# Shaping a nanobody against a clathrin heavy chain surface

How does a binder cover a surface where charged and nonpolar side chains lie side by side? Burying nonpolar atoms is generally favorable, but stripping water from a charge is costly unless a partner takes its place. A largely helical site on Clathrin heavy chain 1-like, from flowering plants (Mesangiospermae), poses this problem.

Target sequence, possibly a single domain: MEAKLPDARPLINVCDRFGFVPDLTHYLYTNNMLRYIEGYVQKVNPGNAPLVVGQLLDDECPEDFIKGLILSVRSLLPVEPLVDECEKRNRLRLLTQFLEHLVSEGSQDVYVHNALGKIIIDSNNNPEHFLTTNPYYDSRVVGKYCEKRDPTLAVVAYRRGQCDDELINVTNKNSLFKLQARLQEWFQ

Starting nanobody, 119 residues: QVQLVESGGGLVQAGGSLRLSCGASGTGGIISEMGWYRQASGKQRELVASILSGGSTDYADSVKGRFTISRDNAKNTVYLQMNSLKPEDTAVYYCKAIVFDPDDDISYWGQGTQVTVSS

Modelled complex:
Amino acid sequence: MEAKLPDARPLINVCDRFGFVPDLTHYLYTNNMLRYIEGYVQKVNPGNAPLVVGQLLDDECPEDFIKGLILSVRSLLPVEPLVDECEKRNRLRLLTQFLEHLVSEGSQDVYVHNALGKIIIDSNNNPEHFLTTNPYYDSRVVGKYCEKRDPTLAVVAYRRGQCDDELINVTNKNSLFKLQARLQEWFQ
Amino acid sequence: QVQLVESGGGLVQAGGSLRLSCGASGTGGIISEMGWYRQASGKQRELVASILSGGSTDYADSVKGRFTISRDNAKNTVYLQMNSLKPEDTAVYYCKAIVFDPDDDISYWGQGTQVTVSS
């Protein structure tokens, strides 16, 4: 895959058929064939967009290109694999605009809301408001994410989701009984 | 140059089934999308179903649940399984193939095959 080809279309055909999507992406990117990457994702196989994004992140591709690519595919793009590829590389923040767009269109997908929650917690952008008002995130997933970052946010998430065992554990571990009592009074 | 050969049209009773095939031949490129369009007498040609090389599909609302598009990339052949046929499905069905180009795609059309559904 390291040899440069005069026409990448036969290579795209073979790599798509056999699932060599990261290798294909790396070849196209390192040979400055960005329009082939765009065309592949938009016109040939939008379902492989997460693998393309993952490899572009590994190749340190500028975020603006990746964001444009994601937005161009939009409704055909598999959200859960995309979130996974970005999160495992600590690049979830890249997806902010895309996830906010999905929410604005009415998405109730737990993967969308969990990812957006994690972004809000990491940026400290009014995370308590999100945790108390958003009904679609998984309280165990987001609460666990909070535990290593801010245990008081974990208490808020676990209380809201009625995750009693997790709530007891985090309050005992961090001496947060007074906050938990206030939240019980608040949500009665 | 890509040439498209349709087959499988004909006359069928309402409630029946037909399977259309369209084989693409020619040199060298990726056929990124294949699909079926239909044109009833006096009407505009409309999308019935399309399928990308990666398997993503699109269907007209009027055929969802009754028609299934599939594709054999090794043979560059697209199929349309038409079940629960209705008289309003009567039309000339055209195969379309789009050859990928990073700048400007090239579309090819078949000559069409008649499907007639009697009531």

All structures and binding effects described here are computed, not measured. Numbering runs sequentially along each chain, without an antibody scheme, and CDR1, CDR2 and CDR3 are the nanobody's binding loops. Each variant is built from, and compared with, the parent sequence, meaning the best design so far.

## S53N/F100E/P102Y

The binder's Ser53, in CDR2, hydrogen-bonds to target Asp16. In CDR3, Phe100 nestles against target Arg9, Tyr36, Gly39, Lys43 and Val44, while Pro102 rests on target Arg35 and Tyr36. The variant's predicted grip is far looser than before.

No reliable binding arrangement emerges. Glutamate may suit the phenyl ring's site poorly, but the three changes cannot be separated here.

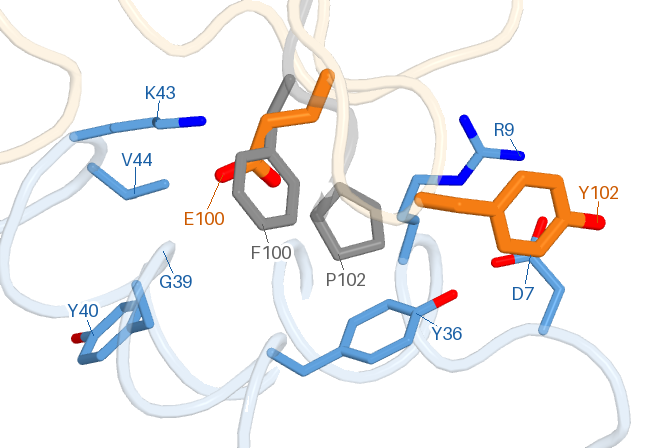
F100E and P102Y near target Arg9, Tyr36 and Lys43, with old side chains gray, new ones orange and target residues blue. Throughout, dashed lines are the polar contacts of just the one model drawn; some don't hold up in repeat predictions, and the text doesn't count them.

## S32L/F100W

Ser32, in CDR1, only brushes target Lys43 and Val44, both of which binder Phe100 also contacts. With both side chains enlarged, the computed binding verdict is unfavorable.

The variant cannot be placed with confidence, so crowding is only a possible explanation.

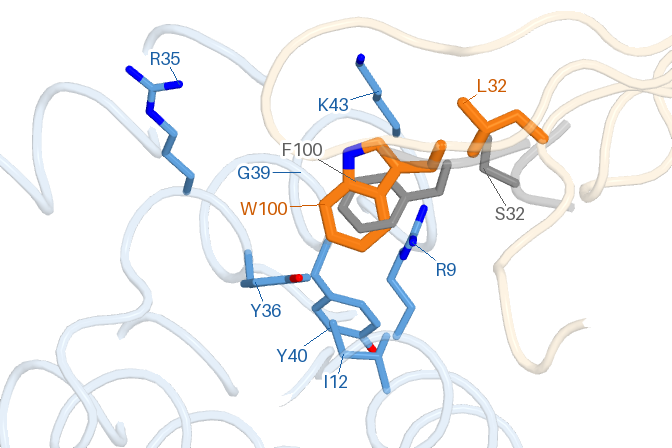
S32L and F100W with target Arg9, Tyr36 and Lys43.

## D103E/D105F

In CDR3, Asp103 forms a salt bridge with target Arg35, and Asp105 forms one with target Lys43. Carrying D103E/D105F, the binder is predicted to be severely impaired.

Its position becomes uncertain. Phenylalanine cannot form a salt bridge, and the longer glutamate may misalign the other pairing.

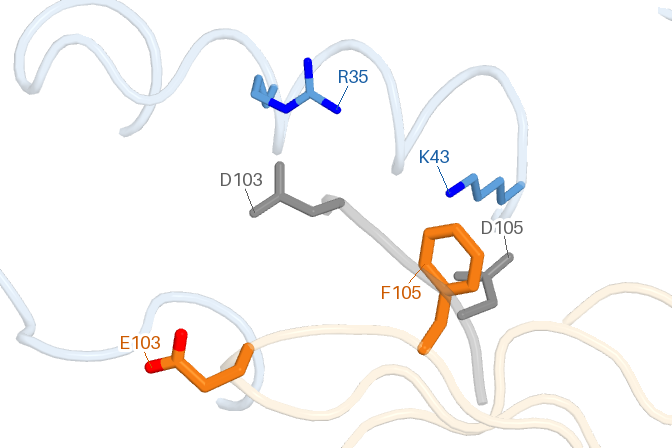
D103E and D105F beside target Arg35 and Lys43.

## S56I/F100R

Ser56, in CDR2, has no steady target contact, whereas binder Phe100 lies against target Arg9, Lys43 and their neighbors. This variant's modelled grip is much looser.

There is no dependable complex to inspect. Arginine among positive target residues plausibly causes repulsion, though S56I may contribute.

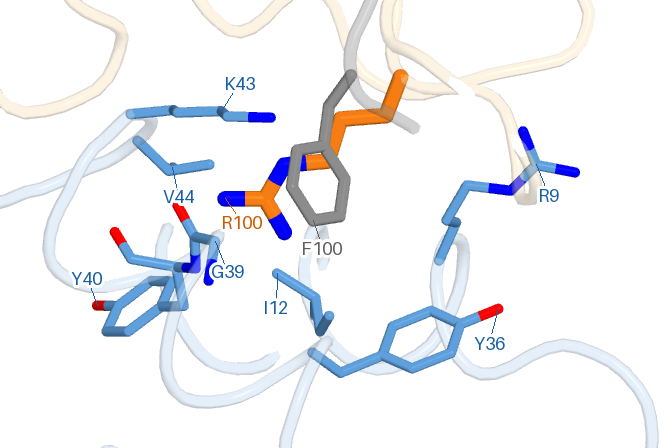
F100R among target Arg9, Tyr36, Lys43 and Val44.

## S53N/F100E

These changes again replace binder Ser53, the partner of target Asp16, and the ring against target Tyr36 and Val44, but leave binder Pro102 alone. The predicted verdict is strongly unfavorable.

Again no arrangement is convincing, so the loss does not require P102Y. Nearby positive charges apparently cannot repay glutamate for the lost packing, although S53N remains a possible cause.

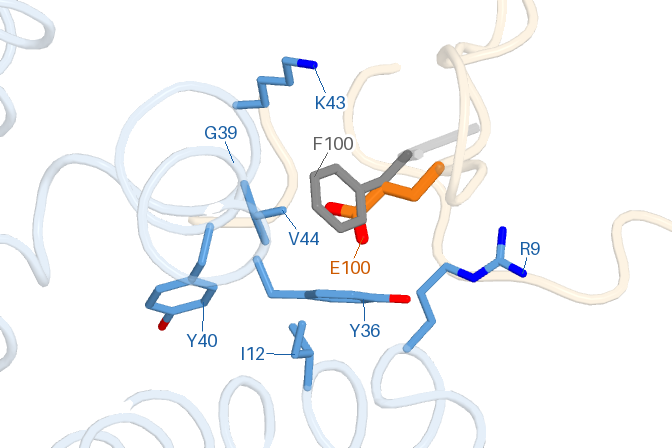
F100E among target Arg9, Ile12, Tyr36 and Lys43.

## L52E

Leu52, in CDR2, leans on target Pro46. With glutamate there, the binder is greatly impaired in computed binding.

The new contacts are unresolved. Proline offers a nonpolar ring and no countercharge, so burying a carboxylate against it is probably expensive.

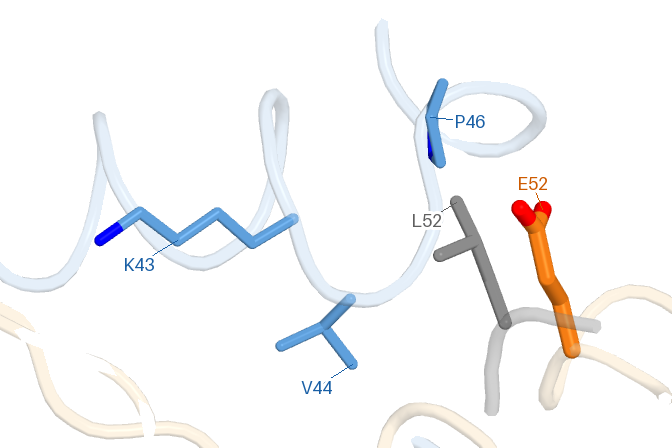
L52E beside target Lys43, Val44 and Pro46.

## G28D

Gly28, in CDR1, makes no lasting contact with the target. The G28D variant's predicted grip is tighter, and it becomes the parent sequence.

Asp28 touches target Pro10, and both it and binder Gly29 form backbone hydrogen bonds to target Asn13. Binder Ile30 gains packing against target Asp16, and binder Phe100 against target Ile12. Replacing a flexible glycine may help the loop settle.

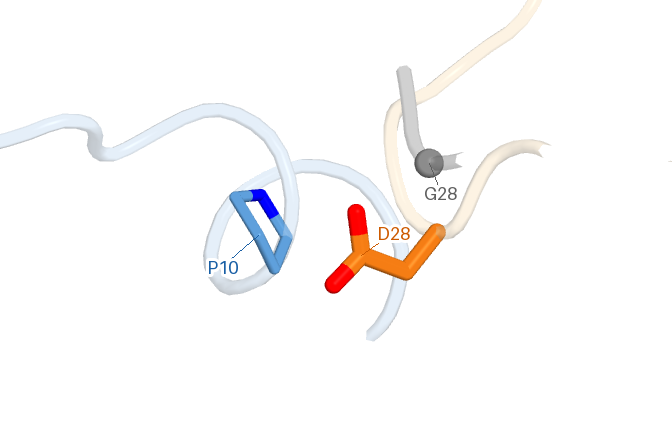
G28D next to target Pro10.

## S53R/I98T

Binder Ser53 hydrogen-bonds to target Asp16 and touches Val44, while Ile98, in CDR3, has no steady target partner. The computed verdict is favorable, and both changes carry forward.

Arg53 forms a salt bridge with target Asp16, hydrogen-bonds to Asn13, including its backbone, and lies against Asn13 and Val44. Binder residues 28 and 29 lose their bonds to Asn13, and binder Ile30 trades target Asp16 for Arg9. Arginine's reach and charge are the likelier explanation, but Thr98, still out of contact, could act indirectly.

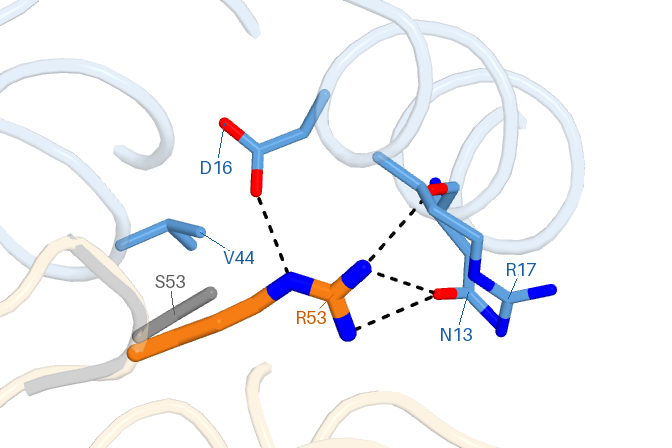
S53R with target Asn13, Asp16, Arg17 and Val44.

## D28G/S32F/R53S

Binder Asp28 now lacks steady contacts, Ser32 rests on target Val44, and Arg53 engages target Asn13, Asp16 and Val44. Carrying two reversions and a new phenylalanine, the binder is predicted to be heavily impaired.

No trustworthy placement results. Losing arginine's network and adding bulk at position 32 could both matter.

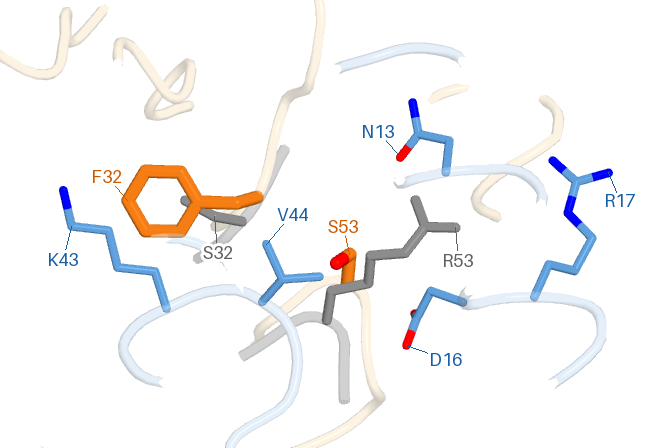
R53S and S32F near target Asn13, Asp16, Lys43 and Val44.

## R53S/F100Y

This variant removes the arginine paired with target Asp16 and adds a hydroxyl to the binder ring against target Tyr36 and Gly39. Its modelled grip is far looser.

The bound geometry is unclear. Earlier parent sequences dock with Ser53, which suggests that the hydroxyl adds a penalty of its own.

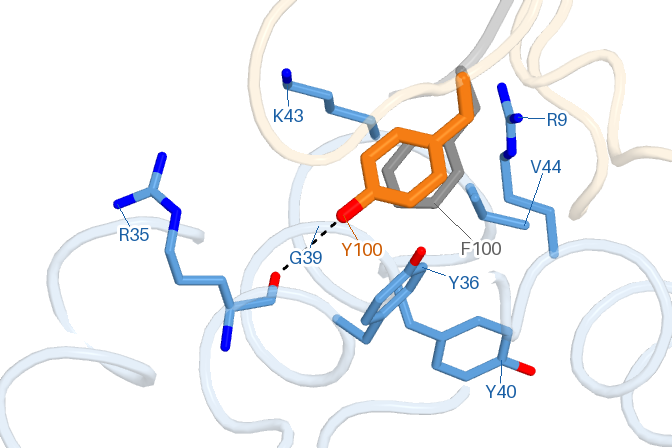
F100Y among target Arg9, Tyr36, Gly39 and Lys43.

## F100W

Here only binder Phe100 changes, at its seat among target Arg9, Tyr36, Gly39, Lys43 and Val44. The predicted verdict is strongly unfavorable.

Trp100 gains a backbone hydrogen bond to target Arg9 and reaches Ile12, but leaves Lys43. Binder Leu52 loses target Pro46, and binder Arg53 loses part of its hold on target Asn13. The larger ring seems to fit at the expense of CDR2, a reminder to look beyond the changed residue.

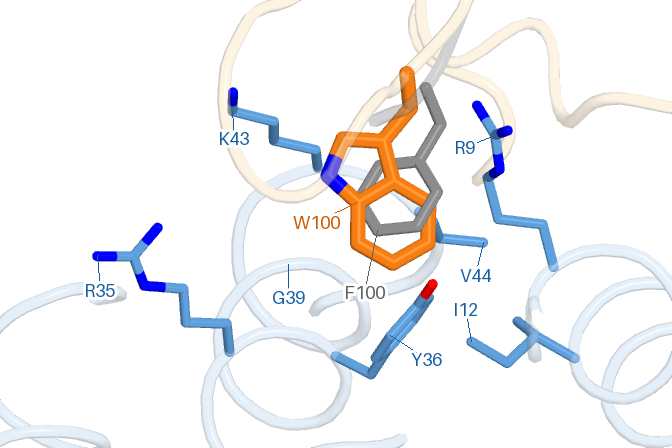
F100W among target Arg9, Ile12, Tyr36 and Val44.

## G54V

Gly54, in CDR2, makes a backbone-to-backbone hydrogen bond with target Val44. With valine, the binder is sharply impaired in modelled binding.

Val54 touches target Pro46 but lacks that bond. Binder Asp28 regains its contacts, while binder Ile30, Leu52 and Arg53 lose contacts with target Arg9, Pro46 and the Asn13 backbone, respectively. A branched side chain probably prevents the close approach that glycine allows.

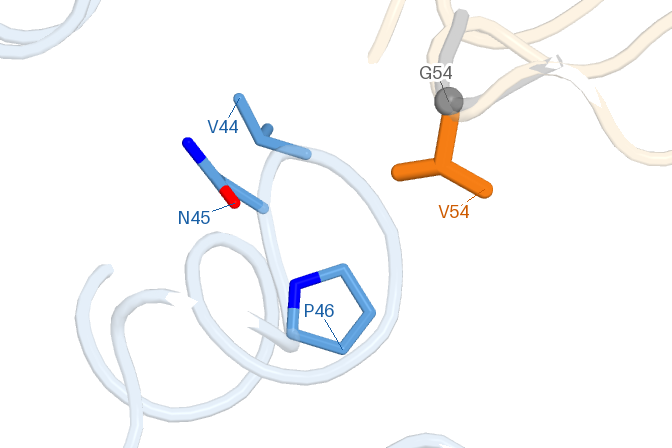
G54V beside target Val44, Asn45 and Pro46.

## S56N/I106E

Binder Ser56 now grazes target Pro46 and Leu76, and Ile106, in CDR3, has no persistent target contact. The predicted grip is tighter, so both changes enter the parent sequence.

Asn56 settles against Pro46, while Glu106 finds no steady partner. Better edge packing may help, as may distant attraction to the site's positive charges, but neither change is tested alone.

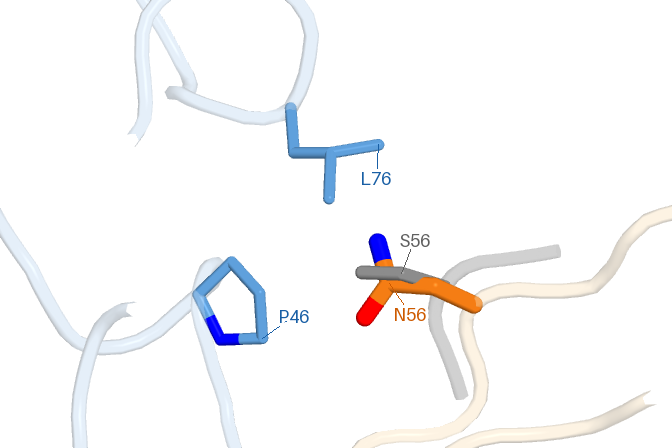
S56N near target Pro46 and Leu76.

## R53K/D101N/P102S

Binder Arg53 holds target Asn13 and Asp16. In CDR3, Asp101 pairs with target Arg9 and makes a backbone hydrogen bond to Lys43, while Pro102 covers target Arg35 and Tyr36. The computed verdict is unfavorable.

Lys53 keeps the salt bridge and a hydrogen bond to Asn13, but misses its backbone. Ser102 retains proline's partners, whereas Asn101 only skims Arg9 and Lys43. The thinner polar network probably explains the loss.

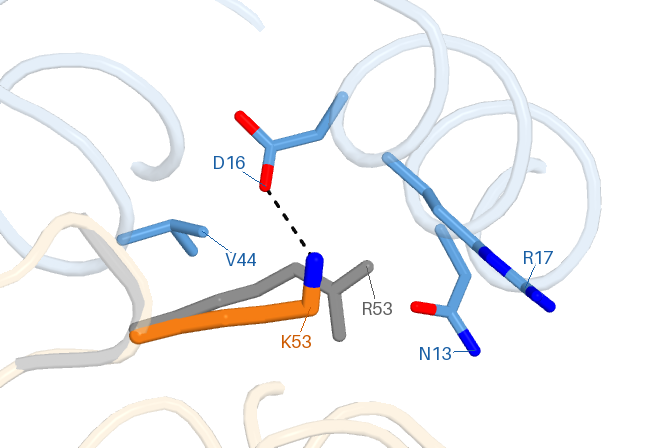
R53K with target Asn13, Asp16 and Val44.

## D28V/G29D/E33K

In CDR1, Asp28 and Gly29 lightly touch target Asn13, and Glu33 has no steady target contact. Carrying these changes, the binder is improved in predicted binding, and all three are kept.

Asp29 lies against target Arg9 and makes a backbone hydrogen bond to Asn13, despite the like charge of target Asp7 nearby. Val28 and Lys33 make no lasting contacts. Replacing glycine may again steady the loop, though the credit cannot be divided.

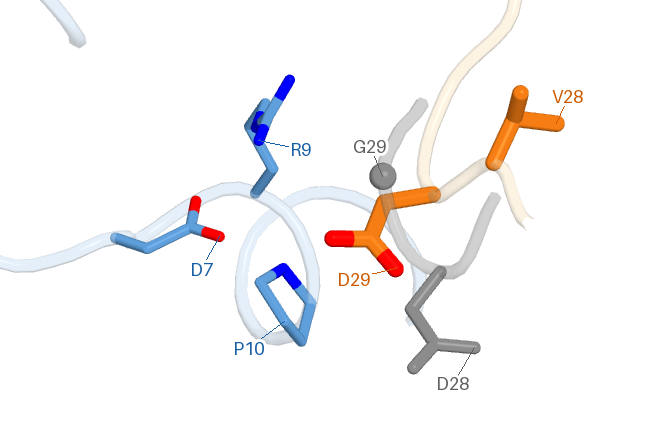
G29D and D28V near target Asp7, Arg9 and Pro10.

## G54A/F100V

Binder Gly54 pairs backbone to backbone with target Val44. Binder Phe100 makes a backbone hydrogen bond to target Arg9 and sits against Arg9, Gly39, Lys43 and Val44. The variant's predicted grip is far looser, so the parent sequence stays as it is.

No credible binding geometry appears. Alanine's methyl may obstruct the backbone pairing, and valine may be too small to cover the ring's site, but their effects cannot be told apart.

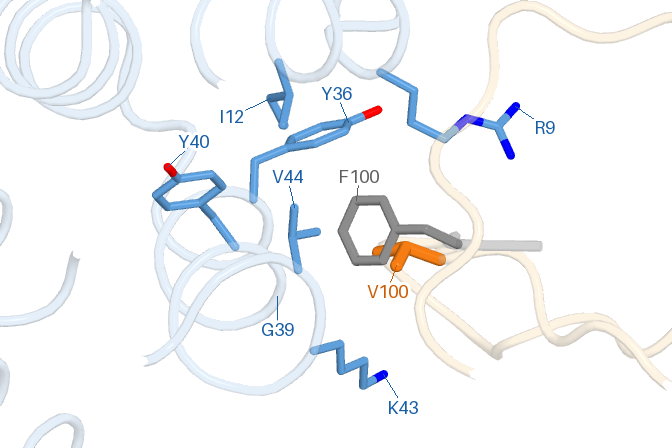
F100V among target Arg9, Gly39, Lys43 and Val44.

## The resulting design

The best design carries G28V/G29D/E33K/S53R/S56N/I98T/I106E. It is predicted to bind far better than the starting nanobody, with a confidently modelled interface.

Its sequence: QVQLVESGGGLVQAGGSLRLSCGASGTVDIISKMGWYRQASGKQRELVASILRGGNTDYADSVKGRFTISRDNAKNTVYLQMNSLKPEDTAVYYCKATVFDPDDDESYWGQGTQVTVSS

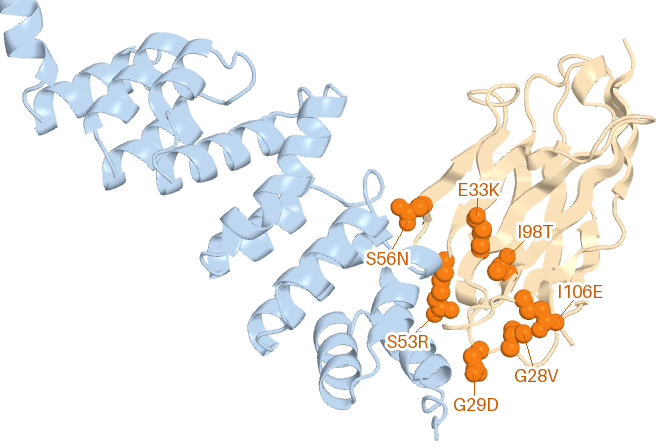
The whole final complex, with the target pale blue, the binder pale orange and side chains that differ from the start as orange spheres.

## What this target wants from a binder

The predictions favor phenylalanine at binder position 100, against target Arg9, Gly39, Lys43 and Val44. Every variant replacing it fares worse, although only tryptophan is tested alone. Around it, they favor keeping Pro102 and the acidic Asp101, Asp103 and Asp105, which pair with target Arg9, Arg35 and Lys43. That support comes from combined changes.

In CDR2, they favor nonpolar Leu52 against target Pro46, a long, positive Arg53 spanning target Asn13 and Asp16, and Gly54 for backbone pairing with target Val44. Binder Asn56 and a CDR1 backbone bonded to target Asn13 accompany further predicted gains.

The changes to avoid, on this computed evidence, are an acid at position 52, bulk at 54, a different size or charge at 100, and removal of the CDR3 salt bridges.